A tryptophan on one of the helices of hexosaminidase is the landmark of the site addressed here by a nanobody (VHH) of 112 residues. All structures and binding effects below come from computation, with none measured.

Target sequence: MINTVPQIVPQPKSVNFMGRWFSFDGFSNMPCFLVRTFSIPKGSWTIEKVEKQGCGISIEEGKVKIWGNSNIAYATIIQLLMQKKDALPEIVIEESFRFSFRGYHLDIARGGVPTVSTFKDILNWLFLLKYNYFAIYLEDLFP

Starting nanobody: EVQLVESGGGLVQAGGSLRLSCVASGITIGTDVNAWYRQPPGNERDWVATIHQGLTLYADSVKGRFTVSRDNAKNTLYLQMNSLEPEDTATYYCWDLGHMIWGQGTLVTVSS

Folding the sequences together gives this model.
Amino acid sequence: MINTVPQIVPQPKSVNFMGRWFSFDGFSNMPCFLVRTFSIPKGSWTIEKVEKQGCGISIEEGKVKIWGNSNIAYATIIQLLMQKKDALPEIVIEESFRFSFRGYHLDIARGGVPTVSTFKDILNWLFLLKYNYFAIYLEDLFP
Amino acid sequence: EVQLVESGGGLVQAGGSLRLSCVASGITIGTDVNAWYRQPPGNERDWVATIHQGLTLYADSVKGRFTVSRDNAKNTLYLQMNSLEPEDTATYYCWDLGHMIWGQGTLVTVSS
Repeated sequence: MINTVPQIVPQPKSVNFMGRWFSFDGFSNMPCFLVRTFSIPKGSWTIEKVEKQGCGISIEEGKVKIWGNSNIAYATIIQLLMQKKDALPEIVIEESFRFSFRGYHLDIARGGVPTVSTFKDILNWLFLLKYNYFAIYLEDLFP
Repeated sequence: EVQLVESGGGLVQAGGSLRLSCVASGITIGTDVNAWYRQPPGNERDWVATIHQGLTLYADSVKGRFTVSRDNAKNTLYLQMNSLEPEDTATYYCWDLGHMIWGQGTLVTVSS
């Protein structure tokens, strides 16, 4: 089996990888906008929100449990899906965020305005990288 | 002066491999989000792969065949392309989010 510990960004508080990967055929109940945005297949796996301290995910065969901030949890699931084809690891991840603020500043005055398509890619990446604030610098507009 | 310069493109037969390079000058690559895009002939530019802080992300059409990486000492982004298909024929561009800049591209042609 592949024994490399999955990468998660930003670095979680803890990662407990059990050393195995499950075949993944898709989720039956992932929110539709995430399915559409990230092309996630529909299948037999389920996501269950549970009551637990902090923020994190737990993956066992056929089921992902999430707690705390759902957007952070979904971002972590999708990061894992985008690393290995048709597989999810047996893993427990405890995130360092509960009400964290994480901002990104984009300076378009130097590089120009992105196309709509590129701008959508930027927003998707910011979601996956767990940013929750986005600011655009327009310095050249203030002579 | 800030620029990105792609290289490594060329003609290759289906099933073959190529490694593209993107050398940055005037900026440090890999400290922000970096990506590869491609523009097939007569089509719009499509996202291919992204790298940030060790996390690598791939479009479904290339997942398992392409690998994005970087070399900090050389300030260079790489795209290793294996099991190439004619549908991979395109001009490949590297991109840096922090400076919103593109390279001039390198042409990859995959013959059947």

That tryptophan is target W125, and the starting nanobody surrounds it with V33, A35, Y37, W47, T50 and W95. Nanobody CDR2 lies against target V9, Q79, M82 and Q83, while CDR3 reaches target Y104, L106 and I122. Residues are numbered sequentially along each chain, not by an antibody scheme. Every mutation is in the nanobody, and each mutant is compared with the parent sequence, meaning the best design up to that point.

## Mutant 1

Which label fits L57M/G98Q: beneficial, detrimental, or neutral?

Result: Predicted to be beneficial. In CDR2, M57 rests against target M82 as the leucine did, with a longer, more flexible hydrophobic chain. In CDR3, Q98 grazes target Y104 and L106, where glycine grazed only Y104. These small differences do not show which mutation matters. Both enter the parent sequence.

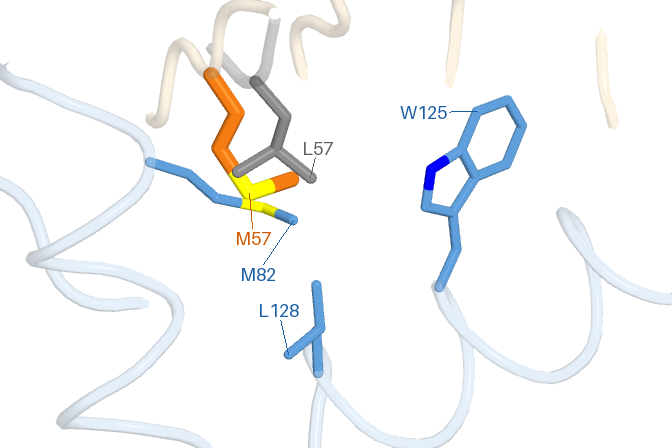
L57M near target M82, W125 and L128, with the old side chain gray, the new one orange and target residues blue. The close-ups each come from a single predicted structure, whose polar contacts are dashed; the text counts only contacts that most of the models share.

## Mutant 2

Does Y58T help, hurt, or make no difference?

Result: It is predicted to hurt badly. Y58 in CDR2 forms a backbone-to-backbone hydrogen bond with target M82, whereas the mutant cannot be placed reliably on the target. Threonine has the same backbone groups, so the tyrosine side chain may help hold this segment in shape.

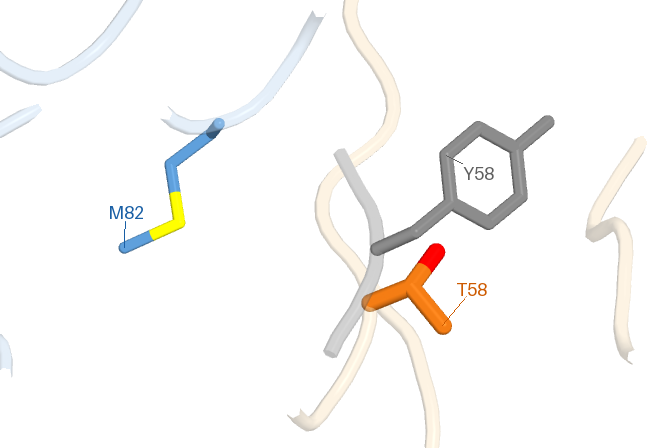
Y58T beside target M82.

## Mutant 3

What does H52A/M100N do to binding?

Result: Predicted binding is enhanced. A52 in CDR2 keeps the histidine's contact with target L129. In CDR3, M100 lay against target L106, P114 and I122; N100 keeps L106, touches G111 and hydrogen-bonds to the backbone of target D107 and G112. A small amide plausibly suits this loop's exposed backbone, though A52 may share the credit. Both mutations are kept.

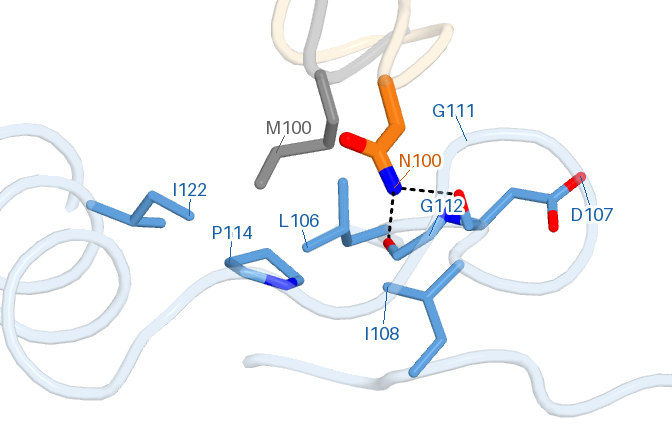
M100N among target L106, D107, G111, G112, P114 and I122.

## Mutant 4

Is Q53E/G54E beneficial, detrimental, or neutral?

Result: Strongly beneficial, by prediction. In CDR2, E53 touches target V9 as the glutamine did, and E54 reaches target Q7, where glycine had no lasting partner. The nanobody also shifts: its V33 moves from target W125 to L129, its Y37 settles against target D121, and its V2 meets target R110. The gain may come from this repositioning as much as from either glutamate. Both join the parent sequence.

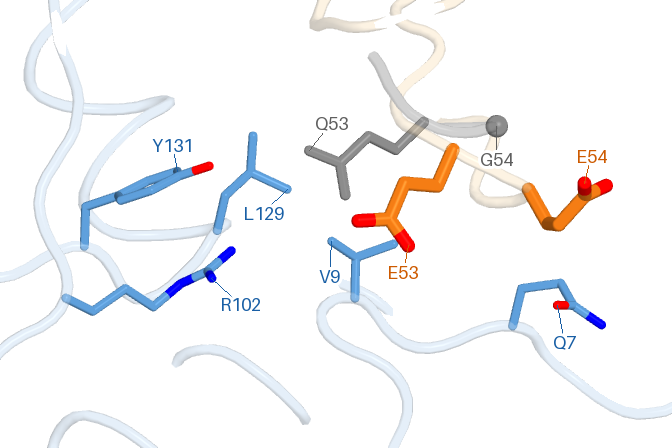
Q53E/G54E with target Q7, V9, R102, L129 and Y131.

## Mutant 5

How does H99R rate: helps, hurts, or neutral?

Result: Neutral in the prediction. H99 in CDR3 leans on target D107. Arginine could pair with that acid, but it only brushes target D107, I108, G111 and G112, and nanobody V2 and I101 lose touch with target R110. These contacts seem to matter little, and the parent sequence keeps H99.

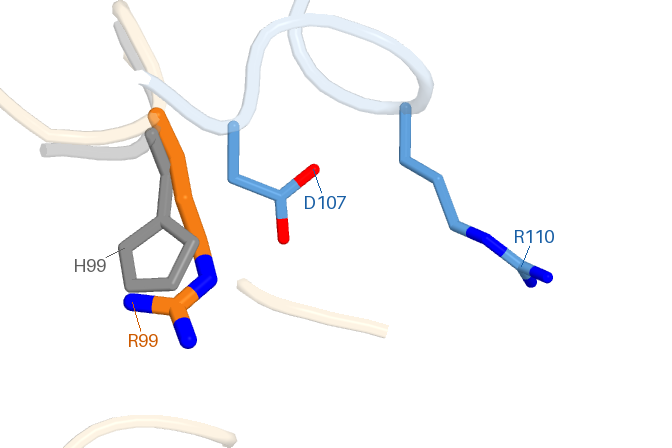
H99R near target D107 and R110.

## Mutant 6

What is the binding consequence of T50K/Y58H?

Result: Expected binding is greatly reduced. In CDR2, K50 keeps the threonine's contact with target W125 and adds a salt bridge to target D121. However, nanobody Y37 loses its contact with D121 and its hydrogen bond to W125, and H58 lacks the backbone bond to target M82. Lysine may displace Y37, but losing Y58 was already very costly alone. Neither mutation is kept.

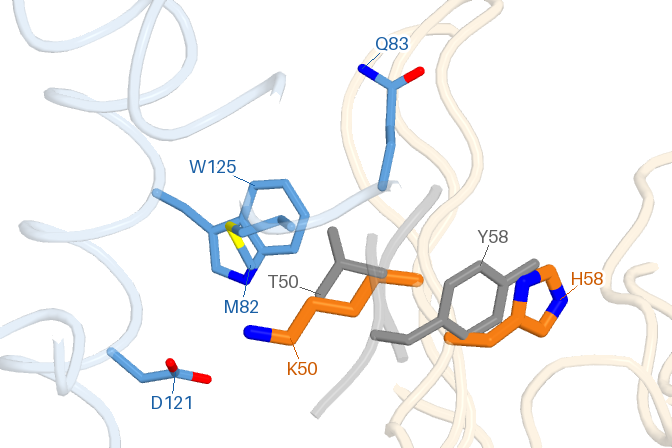
T50K/Y58H with target M82, Q83, D121 and W125.

## Mutant 7

Which describes D32H/E53L: beneficial, detrimental, or neutral?

Result: Predicted to be highly detrimental. D32 in CDR1 touches and hydrogen-bonds to target Y104, while H32 bonds to target Y131 instead. L53 still meets target V9. Elsewhere, the bond from nanobody Y37 to target W125 disappears, as does the contact of nanobody M57 with target Q79. Two negative charges are removed together, so their effects cannot be separated. The parent sequence stands.

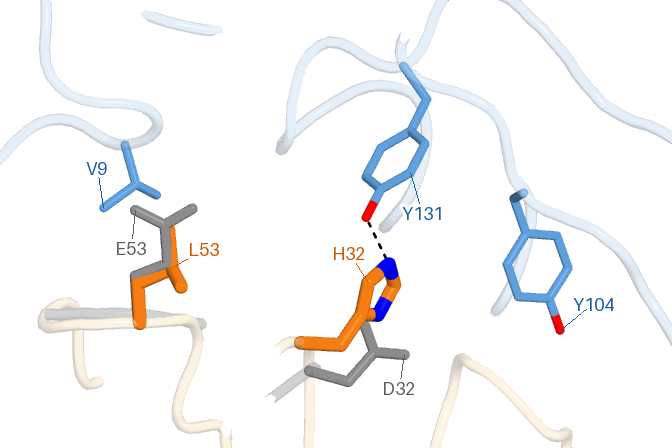
D32H/E53L with target V9, Y104 and Y131.

## Mutant 8

Does L55F help, hurt, or leave things unchanged?

Result: It hurts a great deal in the model. L55 in CDR2 nestles among target Q7, V9, Q79 and Q83, and phenylalanine reaches the same residues. Its neighbours suffer, though: nanobody E53 leaves target V9, M57 leaves target Q79, and Y37 loses its bond to target W125. The rigid ring probably fits this niche less well than leucine, which stays.

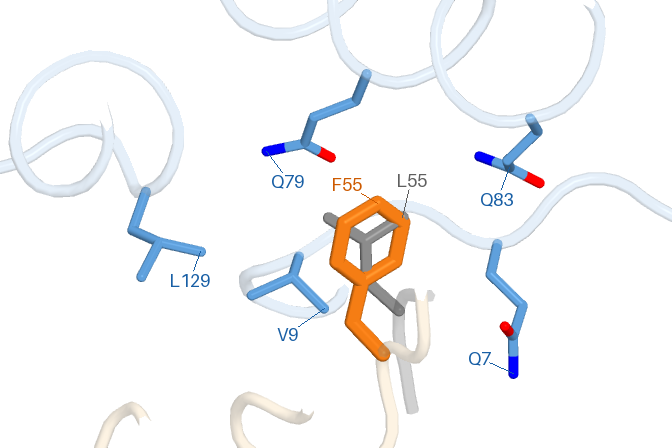
L55F among target Q7, V9, Q79, Q83 and L129.

## Mutant 9

How does N34L affect binding to the target?

Result: Enhanced binding is predicted. Neither side chain at this position in CDR1 keeps contact with the target, so the effect is presumably indirect, perhaps through better packing beneath the loops. In CDR3, L97 gains a backbone hydrogen bond to target Y104, Q98 bonds to target Y131, and N100 sits against target L106. The gain comes despite losing the bond from nanobody D32 to target Y104. N34L is carried forward.

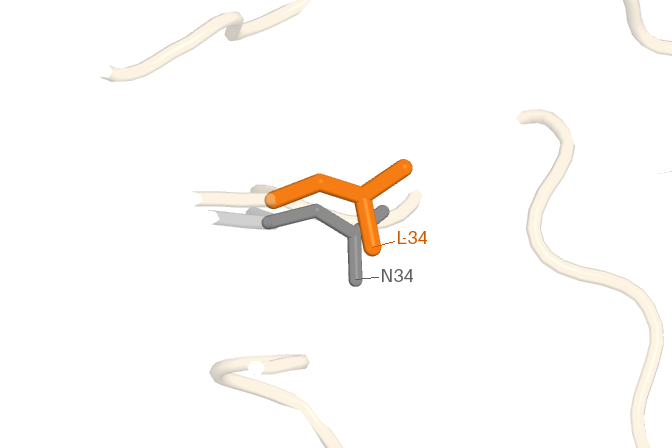
N34L, with no target residue close enough to be drawn.

## Mutant 10

Is L55N/Y58F best called beneficial, detrimental, or neutral?

Result: Severely detrimental, as computed. No dependable binding arrangement emerges, so the new contacts are unknown. Asparagine puts a polar group where leucine met target V9, and phenylalanine removes the hydroxyl from the residue whose backbone bonds to target M82. Either could be responsible, and both are dropped.

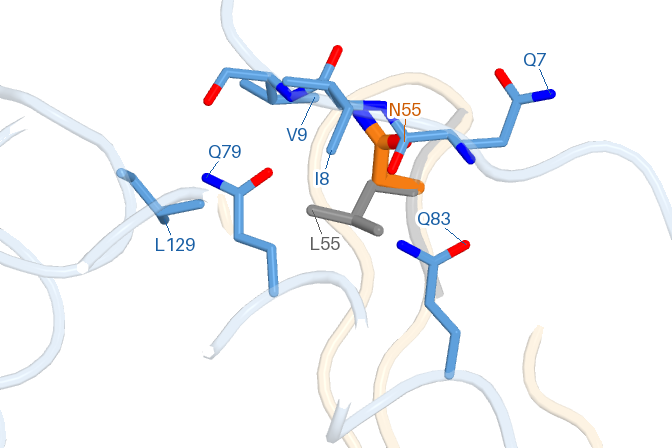
L55N laid onto the parent's pose, near target Q7, V9, Q79 and Q83.

## Mutant 11

Will E53R/L55M help, hurt, or be neutral?

Result: It is expected to hurt substantially. M55 retains the leucine's contacts with target Q7, V9, Q79 and Q83, while R53 only skims target V9, which the glutamate lay against. Charge reversal or the loss of leucine's branched shape may be the cause, but the contacts explain little of so large a drop. The parent sequence is unchanged.

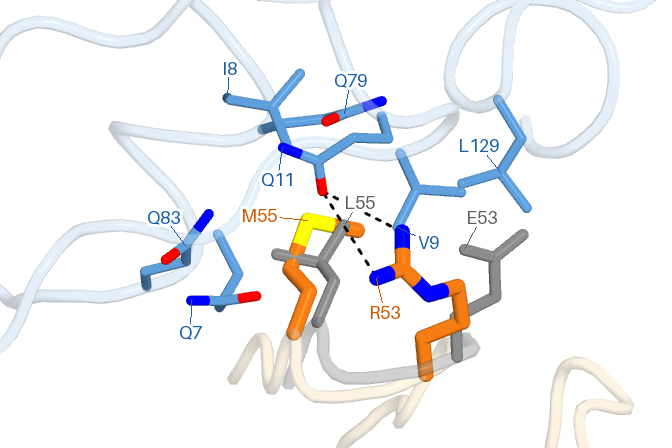
E53R/L55M with target Q7, V9, Q11, Q79 and Q83.

## Mutant 12

What happens to binding with L55T/Y58E?

Result: Modelled binding is sharply reduced. The shorter T55 still touches target Q7 and V9 but no longer reaches Q79 and Q83 on the target helix, suggesting an underfilled niche. E58 preserves the backbone bond to target M82, so that bond alone does not secure a good outcome. Neither mutation is retained.

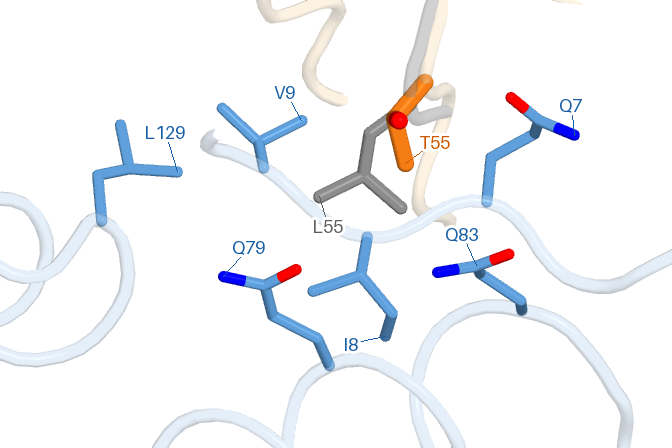
L55T near target Q7, V9, Q79 and Q83.

## Mutant 13

Which label suits L55W: beneficial, detrimental, or neutral?

Result: Strongly detrimental in the prediction. Tryptophan keeps target Q7, V9 and Q79 and trades Q83 for L129. Nanobody E53, M57 and Y58 lose their respective links to target V9, Q79 and M82, as though the large ring levers CDR2 away. A new salt bridge from nanobody D60 to target K85 does not compensate, and L55 remains.

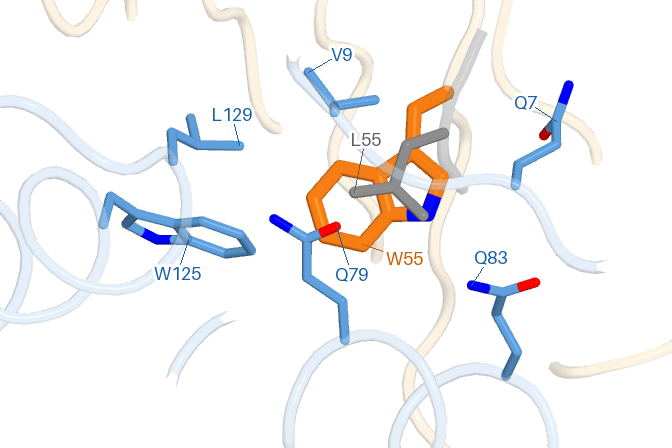
L55W among target Q7, V9, Q79, Q83, W125 and L129.

## Mutant 14

How does T56V/M57E rate: helps, hurts, or neutral?

Result: It is predicted to hurt severely, and the model finds no convincing placement for the mutant. In the parent's CDR2, T56 only grazes target M82 and Q83, whereas M57 lies against target Q79, M82 and W125. Putting a charge on that largely hydrophobic patch is the likelier problem, although T56V is not tested alone. Both mutations are discarded.

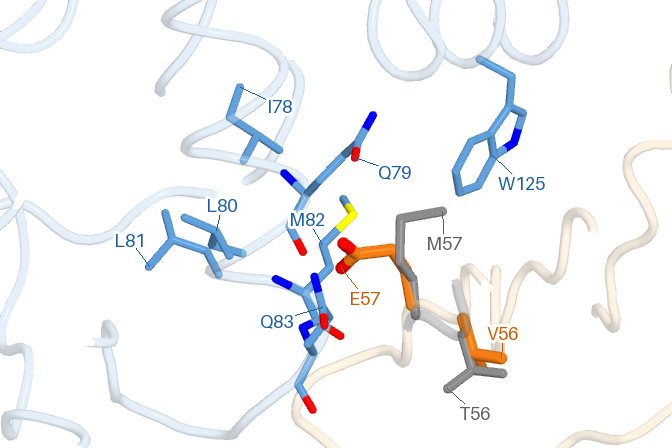
T56V/M57E laid onto the parent's pose, near target Q79, M82, Q83 and W125.

## Mutant 15

What is the consequence of L55H/M57F for binding?

Result: Reduced binding is predicted. H55 touches target Q7 and V9 and hydrogen-bonds to Q7, but gives up Q79 and Q83. F57 keeps target Q79 and M82 and exchanges W125 for V9. Nanobody E53 gains a salt bridge with target R102, while Y58 loses its backbone bond to target M82. The new polar links may only partly offset a looser fit on the helices. The parent sequence is retained.

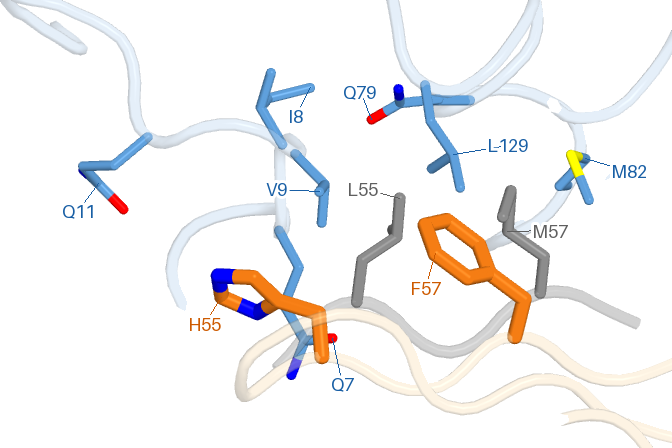
L55H/M57F with target Q7, V9, Q79, M82 and L129.

## Mutant 16

Is Y58R/N100Y beneficial, detrimental, or neutral?

Result: Computed to be very detrimental. R58 loses the backbone bond to target M82 and finds no stable partner. Y100 keeps the asparagine's contact with target L106 and adds G111. Nanobody Y37 also loses its contact with target D121 and its hydrogen bond to target W125. Replacing Y58 could account for the drop, leaving the effect of N100Y uncertain. Neither is kept.

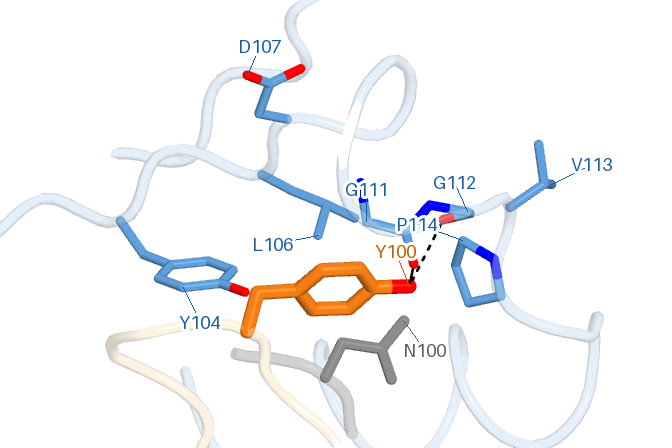
N100Y near target Y104, L106, D107, G111 and P114.

## Mutant 17

Does L55Y/L97F help, hurt, or make no difference?

Result: It hurts heavily, according to the model. Y55 lets go of target Q7 but hydrogen-bonds to the backbone of target Q79. In CDR3, F97 keeps the leucine's links to target Y104 and I122 and adds W125, L126 and Y131. Yet nanobody Y37, M57 and Y58 lose their respective links to target W125, Q79 and M82. This echoes L55F and L55W, suggesting that the ring at 55 is again disruptive. The parent sequence stays.

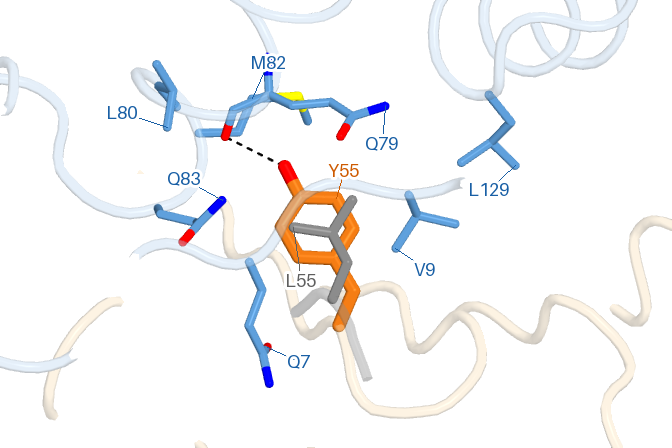
L55Y among target Q7, V9, Q79, M82 and Q83.

## Mutant 18

What does L55H/L97F mean for binding?

Result: Predicted binding is greatly reduced, and no trustworthy complex is obtained. The mutations replace the leucines that meet target V9 and Q79 on one side and target Y104 and I122 on the other. L55H was less damaging alongside M57F, so F97 may add a cost or F57 may have cushioned one. Both mutations are set aside.

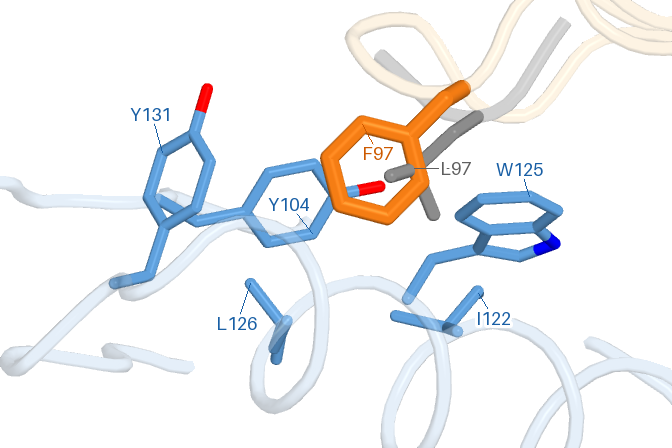
L97F with target Y104, I122, W125, L126 and Y131.

## The best design and what the target wants

The best design is mutant 9, which carries N34L/H52A/Q53E/G54E/L57M/G98Q/M100N and is predicted to bind far better than the starting nanobody, with a confidently modelled interface.

Final nanobody: EVQLVESGGGLVQAGGSLRLSCVASGITIGTDVLAWYRQPPGNERDWVATIAEELTMYADSVKGRFTVSRDNAKNTLYLQMNSLEPEDTATYYCWDLQHNIWGQGTLVTVSS

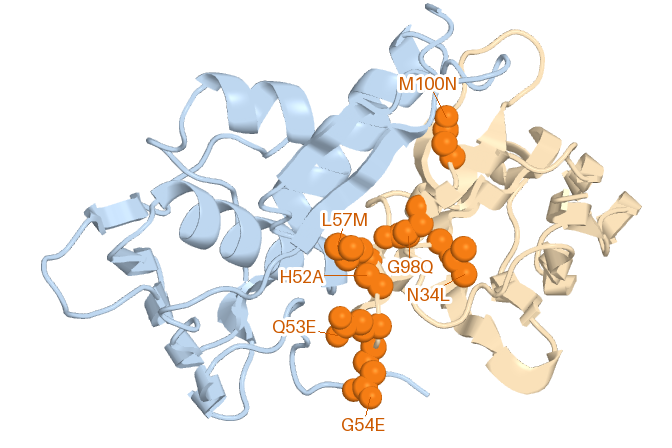
The whole final complex, with the target pale blue, the nanobody pale orange and the side chains that differ from the start as orange spheres.

The predictions favor an aromatic and hydrophobic cradle for target W125, supplied by nanobody W47, T50, M57 and W95. Polar groups complete it: nanobody Y37 hydrogen-bonds to target D121 and W125, R45 pairs with target D121, and W102 bonds to target T118. Most of these positions were never varied, so their roles rest on the modelled structure.

In CDR2, the predictions favor a medium-sized, branched leucine at 55 between target Q7, V9, Q79 and Q83, a flexible hydrophobic methionine at 57 against target M82, and tyrosine at 58. Every mutant replacing L55 or Y58 fares worse, although only L55F, L55W and Y58T isolate the effect. The glutamates at 53 and 54 bring the largest predicted gain, as a pair.

In CDR3, the favored design has L97 against target Y104 and I122, with amides at 98 and 100 beside target Y131 and L106. Leucine at 34 appears to support this arrangement without touching the target.

The predictions argue against aromatic rings at 55 and against replacing Y58 and, less directly, against an acid at 57 or a positive charge at 53. They also discourage adding a salt bridge or extra packing at the expense of the existing fit around target M82 and W125.